The target is the PTS EIIB type-1 domain-containing protein from Mycoplasmatota.

Target sequence: MKTSDKILMTFLTIITFGLIWIKWNKDKKHTKNTIYQLNKLPCDVEKLVENINLDNIVSIKKTSTRIIIQIKDSTLVNQQAIKDTKGVSGLFISSQSISIIFGEYTSAVYEELLKIKDK

Starting binder, a nanobody numbered sequentially along the chain: EVQLVESGGGLVQAGGSLRLSCAASGSISSFNNMRWYRQAPGKQRELVASIFSDGVANYVDSVKGRFTISRDNAENTLYLQMNSLKPEDTAVYYCWDRPKGLLYTSYWGQGTQVTVSS

Every structure and every effect on binding described here was computed; nothing was measured at the bench.

Here's my read on N32D: probably a gain in predicted affinity over the starting design. Position 32 is in CDR1, the binder's first loop. Its asparagine had packed against the target's helical E50 and hydrogen-bonded to that residue's backbone. The new aspartate still packed there, but put a negative charge beside a negative one, which should not help by itself. Elsewhere, the binder's R98 gave up its salt bridge with the target's D55 and took up packing and a backbone-directed hydrogen bond at E50. Those contacts don't clearly account for the gain. D32 was carried forward in the working design.

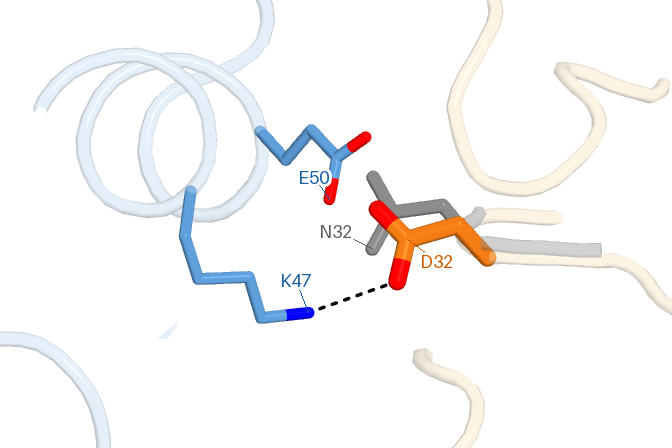
N32D close up, with the old side chain in gray, the new one in orange, and the target's K47 and E50 in blue. In every panel, a dashed line is a polar contact in that particular model; the discussion ignores those that don't recur across predictions.

Binding to the target after N33T, Y59N and G101L, made together: much reduced, tentatively, by the model's estimate. In the working design, N33 in CDR1 packed against and hydrogen-bonded to N53 on a target loop. Y59 in CDR2 made only marginal contact with T75, while G101 in CDR3 used its own backbone to hydrogen-bond with E50. The model couldn't place this mutant reliably, so its new contacts can't be read. Leucine is far bulkier than glycine, which may have been a problem at 101, but the three changes weren't separated. The working design stayed as it was.

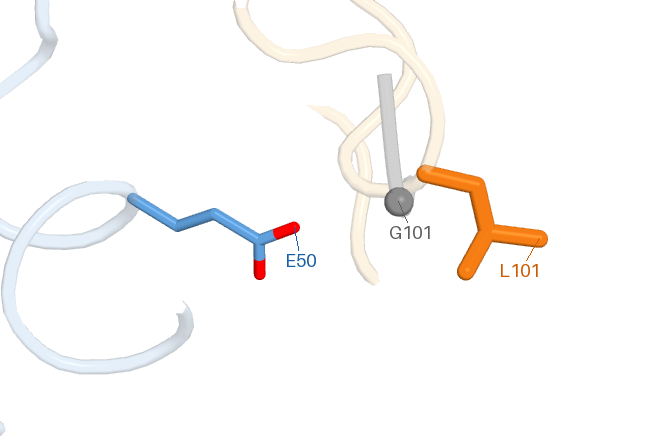
G101L laid onto the earlier design's pose, near the target's E50.

Once L103I was made, the binder was predicted to grip the target far more loosely than the working design did. L103 is in CDR3, where it packed against E46, V49 and E50 along a target helix. Isoleucine is just as greasy and has the same number of atoms, but it branches at a different point. With only this one change, the model no longer gave a dependable pose. My inference is that the shape of the side chain matters here as well as its oiliness. L103 was kept.

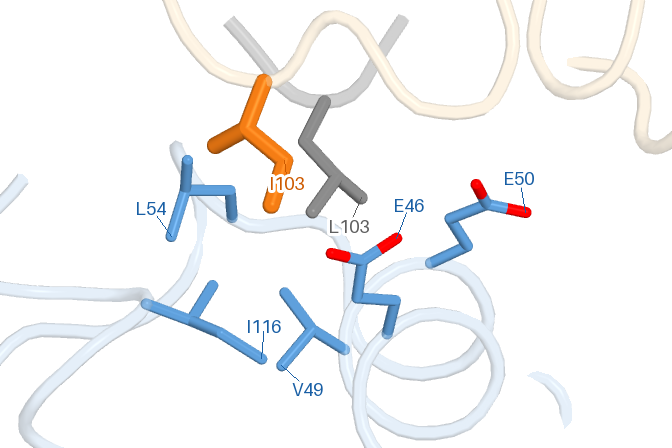
L103I beside the target's E46, V49, E50, L54 and I116.

Once the S50R, F52L and V56I variant was adopted, the binder was expected to bind the target much more loosely. All three positions are in CDR2. S50 sat at the edge of T75 and L76, F52 packed across N51, L76, V77 and N78, and V56 packed on N78. The mutant had no reliable pose to compare. Arginine brings both bulk and charge to a spot that held a small serine, and leucine lacks phenylalanine's aromatic ring. Either could have hurt, but this trio can't say which did. None of the changes was kept.

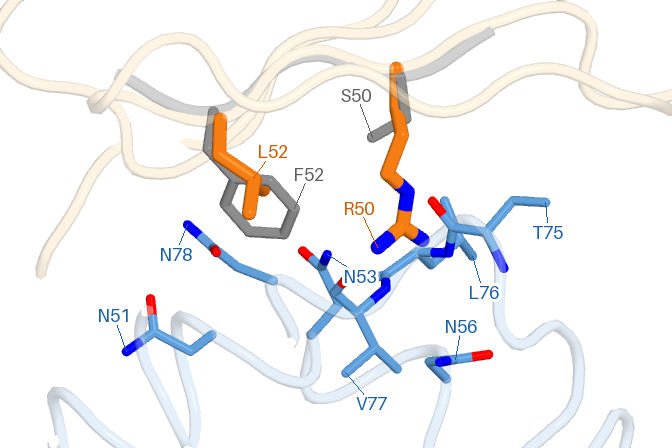
F52L and S50R laid onto the earlier design's pose, near the target's N51, N53, N56, T75, L76, V77 and N78.

Here's my read on D32N, R98Q and L102S, made together: probably a gain in predicted affinity. D32N restored the original asparagine, which now hydrogen-bonded to E50 instead of setting like charges side by side. In CDR3, R98 had packed on E50, hydrogen-bonded to its backbone and also bonded to N53; Q98 merely grazed E50. Neither L102 nor S102 held a steady contact with the target.

Other contacts shifted too. N33 gained a hydrogen bond to the backbone of E50 but lost its packing on N53, S50 bonded to the backbone of T75, and S53 bonded to K47. G101's backbone bond to E50 disappeared. The new bonds may outweigh the lost ones, but the credit belongs to the set. Aspartate had looked better than asparagine at 32 when R98 was present, so the best choice there may depend on its neighbors. All three changes joined the working design.

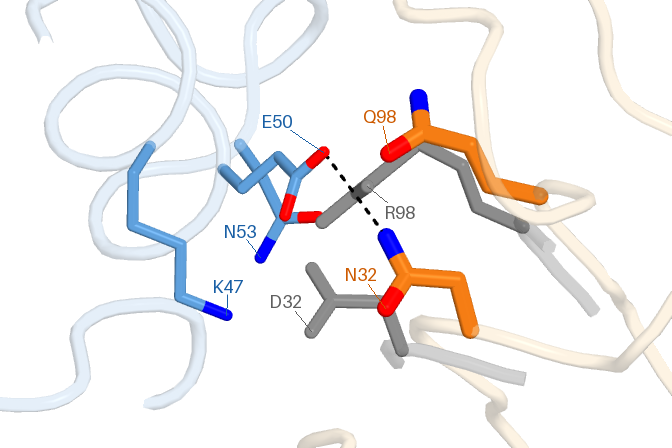
R98Q and D32N near the target's K47, E50 and N53.

Binding to the target after F52Y: much reduced, tentatively, in the model's view. F52 still packed on N51, L76, V77 and N78 in the working design. Tyrosine keeps the aromatic ring and adds a single polar hydroxyl, yet the model lost confidence in how the mutant would sit. The likeliest reading is that this largely greasy contact has little room for, or little use for, that extra group. The phenylalanine stayed.

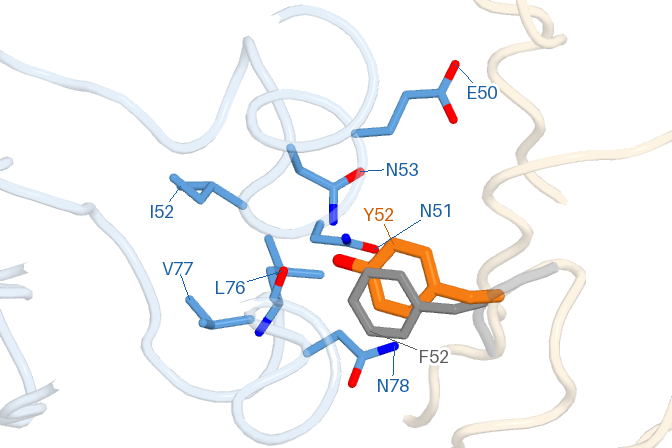
F52Y laid onto the earlier design's pose, near the target's E50, N51, I52, N53, L76, V77 and N78.

Once N58Y was made, the binder was predicted to grip the target far more loosely than the working design did. N58, in CDR2, had packed on T75 and hydrogen-bonded to the backbones of T75 and V77. Y58 packed more widely, on T75, V77, N78 and Q79, and bonded to the backbone of Q79. It gave up both original hydrogen bonds, though, and S53 lost its bond to K47. The broader packing apparently didn't make up for those losses. N58 was retained.

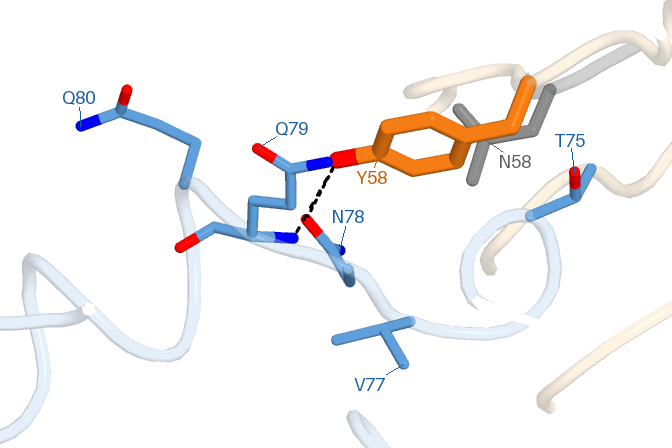
N58Y beside the target's T75, V77, N78, Q79 and Q80.

Once the N32F variant was adopted, the binder was predicted to bind the target more loosely. N32 had hydrogen-bonded to E50. F32 packed against the same residue instead, and S53's bond to K47 went missing. A phenylalanine side chain can't hydrogen-bond the way asparagine can, so it is probably a poorer partner for a charged glutamate. N32 stayed in the working design.

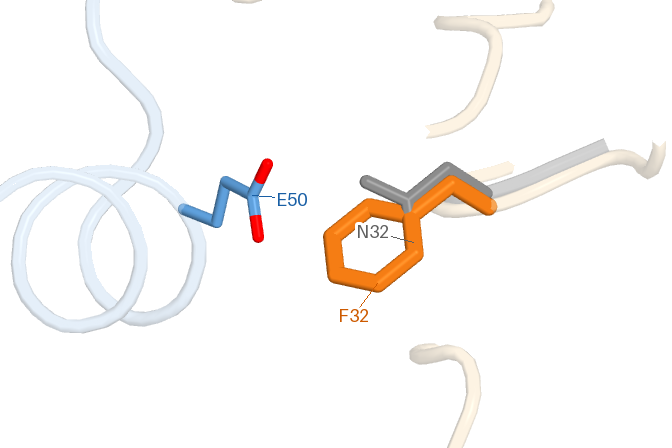
N32F beside the target's E50.

Here's my read on N32P, D54I and Y104A, made together: probably a large loss in predicted affinity. In the working design, N32 bonded to E50 and D54 in CDR2 bonded to N78. Y104 in CDR3 packed on L54, I116 and K119 and also hydrogen-bonded to the backbone of I116. The mutant settled into a different pose, where none of the three new residues kept a steady contact with the target. Each replacement removed a side chain able to hydrogen-bond, and alanine also removed a large ring. The contributions can't be split, and the working design was unchanged.

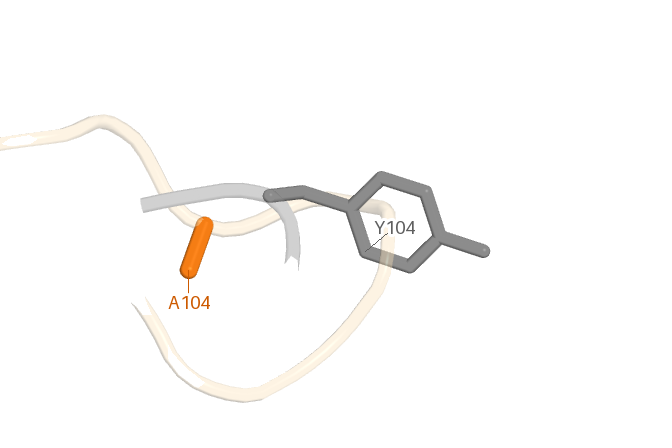
Y104A in the new pose with the old binder laid over it, where no target residue is close enough to be drawn.

Binding to the target after R35K: much reduced, tentatively, according to the prediction. R35, in CDR1, had done three jobs: a hydrogen bond to N53, a salt bridge with D55 and packing on L76. K35 kept the first and the last but not the salt bridge, and S53 again lost its bond to K47. Lysine carries the same positive charge, so charge alone didn't seem to be enough. Losing the D55 pairing is the most plausible reason for the drop. The arginine was kept.

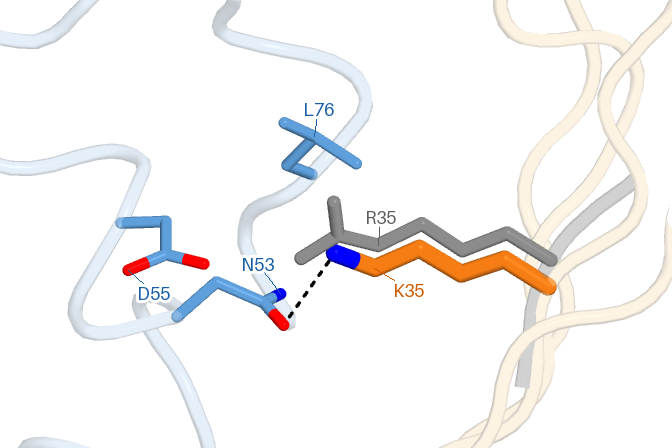
R35K beside the target's N53, D55 and L76.

Once S50D, S53G and Y104N were made together, the binder was predicted to grip the target far more loosely than the working design did. Before the changes, S50 bonded to the backbone of T75, S53 bonded to K47, and Y104 covered L54, I116 and K119 while bonding to the backbone of I116. No trustworthy pose came back for the mutant. Asparagine is smaller than tyrosine and has no aromatic ring, and glycine has no side chain to offer K47. Those are reasonable suspects, but the blame can't be assigned. All three original residues stayed.

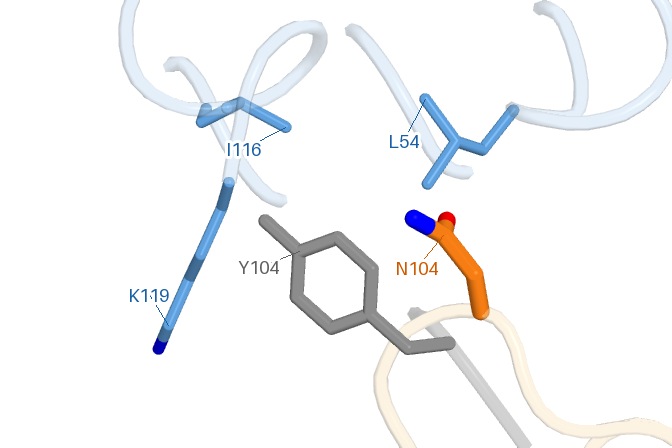
Y104N laid onto the earlier design's pose, near the target's L54, I116 and K119.

Once the R35T, F52I and L103I variant was adopted, the binder was expected to bind the target much more loosely. It changed the arginine that paired with D55, the phenylalanine packed over L76 and V77, and the leucine resting on E46, V49 and E50. The model couldn't settle on a pose. Threonine has no positive charge to offer D55, and isoleucine has no aromatic ring. L103I had already looked poor by itself in an earlier working design, but the share due to each change here is unknown. Nothing was carried forward.

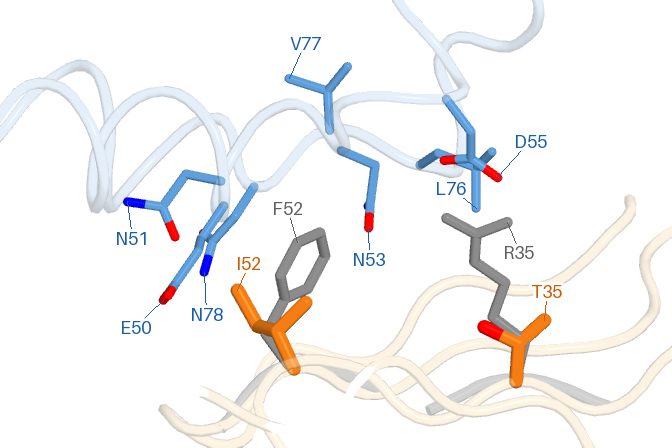
F52I and R35T laid onto the earlier design's pose, near the target's E50, N51, N53, D55, L76, V77 and N78.

Here's my read on R35Y, F52I and V56P, made together: probably a large loss in predicted affinity. R35 and F52 held the contacts already described, and V56 packed on N78. Again, the mutant had no pose worth interpreting. Tyrosine is large enough to fill space but can't supply arginine's positive charge next to D55, which may be part of the problem. The three effects remain tangled, and the working design kept its original residues.

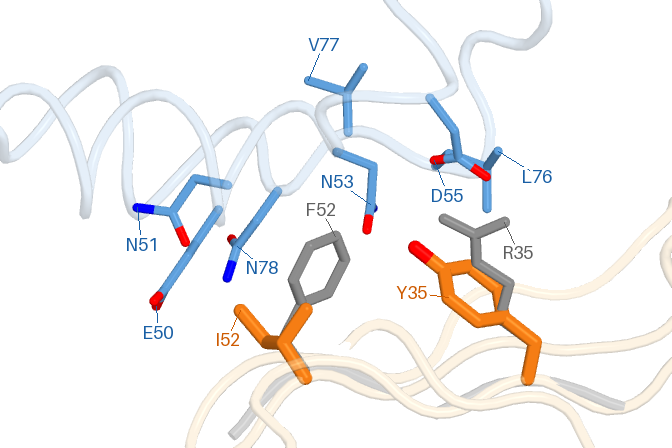
F52I and R35Y laid onto the earlier design's pose, near the target's E50, N51, N53, D55, L76, V77 and N78.

Binding to the target after F52W, V56I and Q98R: much reduced, tentatively, by the model's reckoning. This mutant did have contacts to inspect. W52 packed on E50, N51, V77 and N78 but no longer on L76, while I56 only skimmed N78 and Q80. R98 regained a hydrogen bond to N53 and a salt bridge with D55, and G101's backbone bond to E50 returned. In exchange, N32 and N33 lost their bonds at E50, and S53 lost K47. Tryptophan's greater bulk may have contributed, though the trio doesn't isolate it. F52, V56 and Q98 stayed.

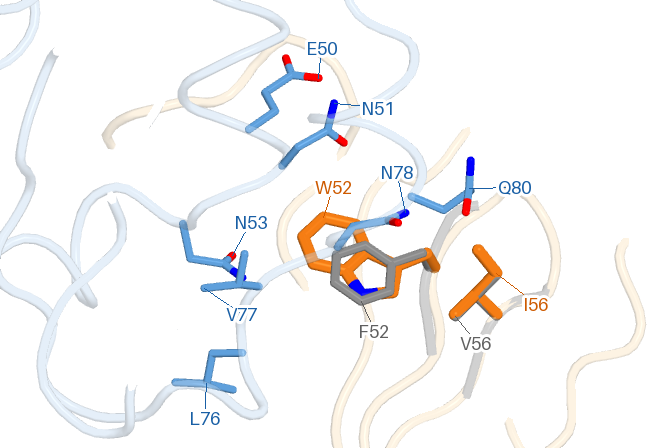
F52W and V56I with the old binder laid onto the new pose, near the target's E50, N51, N53, L76, V77, N78 and Q80.

Once R35P, F52M and W96L were made together, the binder was predicted to grip the target far more loosely than the working design did. W96, in CDR3, had made only slight contact with N53 and D55, so R35 and F52 had the more substantial roles. No dependable pose emerged. Proline can't replace arginine's charge, and methionine is greasy but not aromatic. Either loss could matter, and the combination leaves the question open. The working design was unchanged.

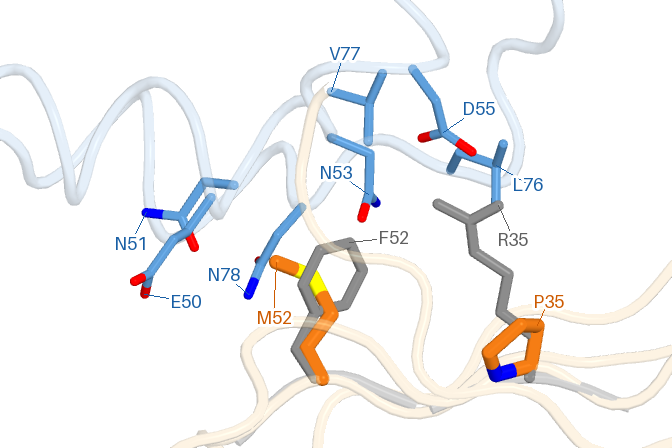
F52M and R35P laid onto the earlier design's pose, near the target's E50, N51, N53, D55, L76, V77 and N78.

Once the R35V, F52Q and L103H variant was adopted, the binder was expected to bind the target much more loosely. Valine gave up the charge facing D55, while glutamine and histidine put polar groups where F52 and L103 had made mostly greasy contacts. The model offered no reliable pose. The chemistry looks unfavorable at all three places, but their separate effects can't be known from this mutant. None was adopted.

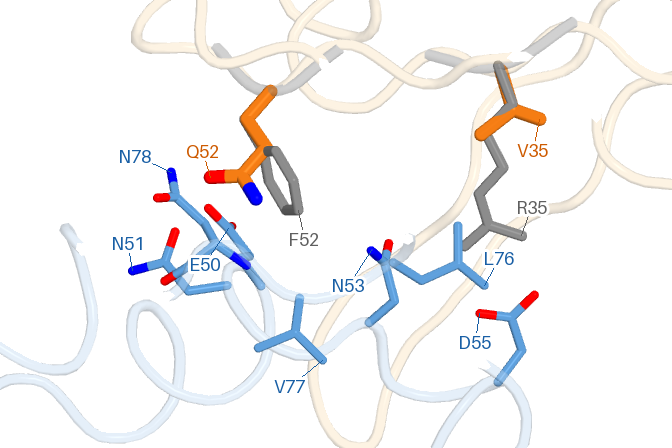
F52Q and R35V laid onto the earlier design's pose, near the target's E50, N51, N53, D55, L76, V77 and N78.

Here's my read on F52I: probably a large loss in predicted affinity. This time the change was made alone. F52 had packed on N51, L76, V77 and N78, and with isoleucine in its place the model lost its confident pose. Isoleucine is hydrophobic, but smaller and not aromatic, so grease alone probably can't do phenylalanine's job. F52 remained in the working design.

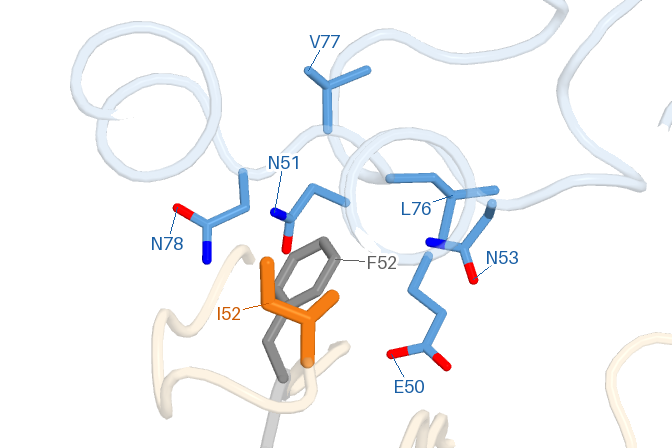
F52I laid onto the earlier design's pose, near the target's E50, N51, N53, L76, V77 and N78.

The best design overall was therefore the one reached with D32N, R98Q and L102S, and it was predicted to bind far better than the start. Because position 32 returned to asparagine, it differs from the starting binder only by R98Q and L102S.

Best design: EVQLVESGGGLVQAGGSLRLSCAASGSISSFNNMRWYRQAPGKQRELVASIFSDGVANYVDSVKGRFTISRDNAENTLYLQMNSLKPEDTAVYYCWDQPKGSLYTSYWGQGTQVTVSS

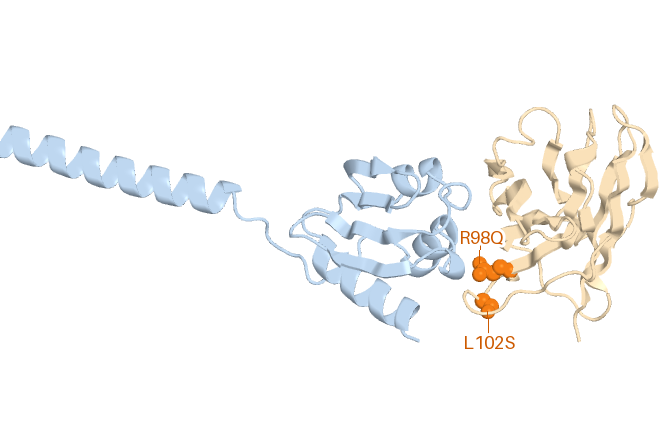
The whole complex, with the target in pale blue, the binder in pale orange, and the side chains that differ from the start shown as orange spheres.

What this target wants, as far as the predictions go, is a few well-matched side chains. The clearest is an aromatic, non-polar one at 52, to pack over N51, L76, V77 and N78. Tyrosine and isoleucine each did badly there alone, and no combination carrying another replacement did well. At 35 the predictions favor arginine, which pairs with D55 while also reaching N53 and L76; even lysine fell well short. At 103 they favor leucine against E46, V49 and E50, since isoleucine alone was a large setback.

Position 58 favors a compact polar side chain that can bond to the backbones of T75 and V77, rather than a big ring. Position 32 favors a small polar residue near E50. Asparagine suits the best design, aspartate looked better in the original one, and phenylalanine was worse.

Other positions call for more caution. Y104 appears useful for its ring and its bond at I116, while S50, S53, D54 and V56 all make contacts worth keeping, but they were changed only in groups. The benefit of Q98 and S102 is likewise shared, not assigned. The predictions favor avoiding polar or non-aromatic swaps at 52, loss of the arginine at 35, and extra bulk at 58. They also warn against judging a change by how much it touches: Y58 gained packing and still looked much worse.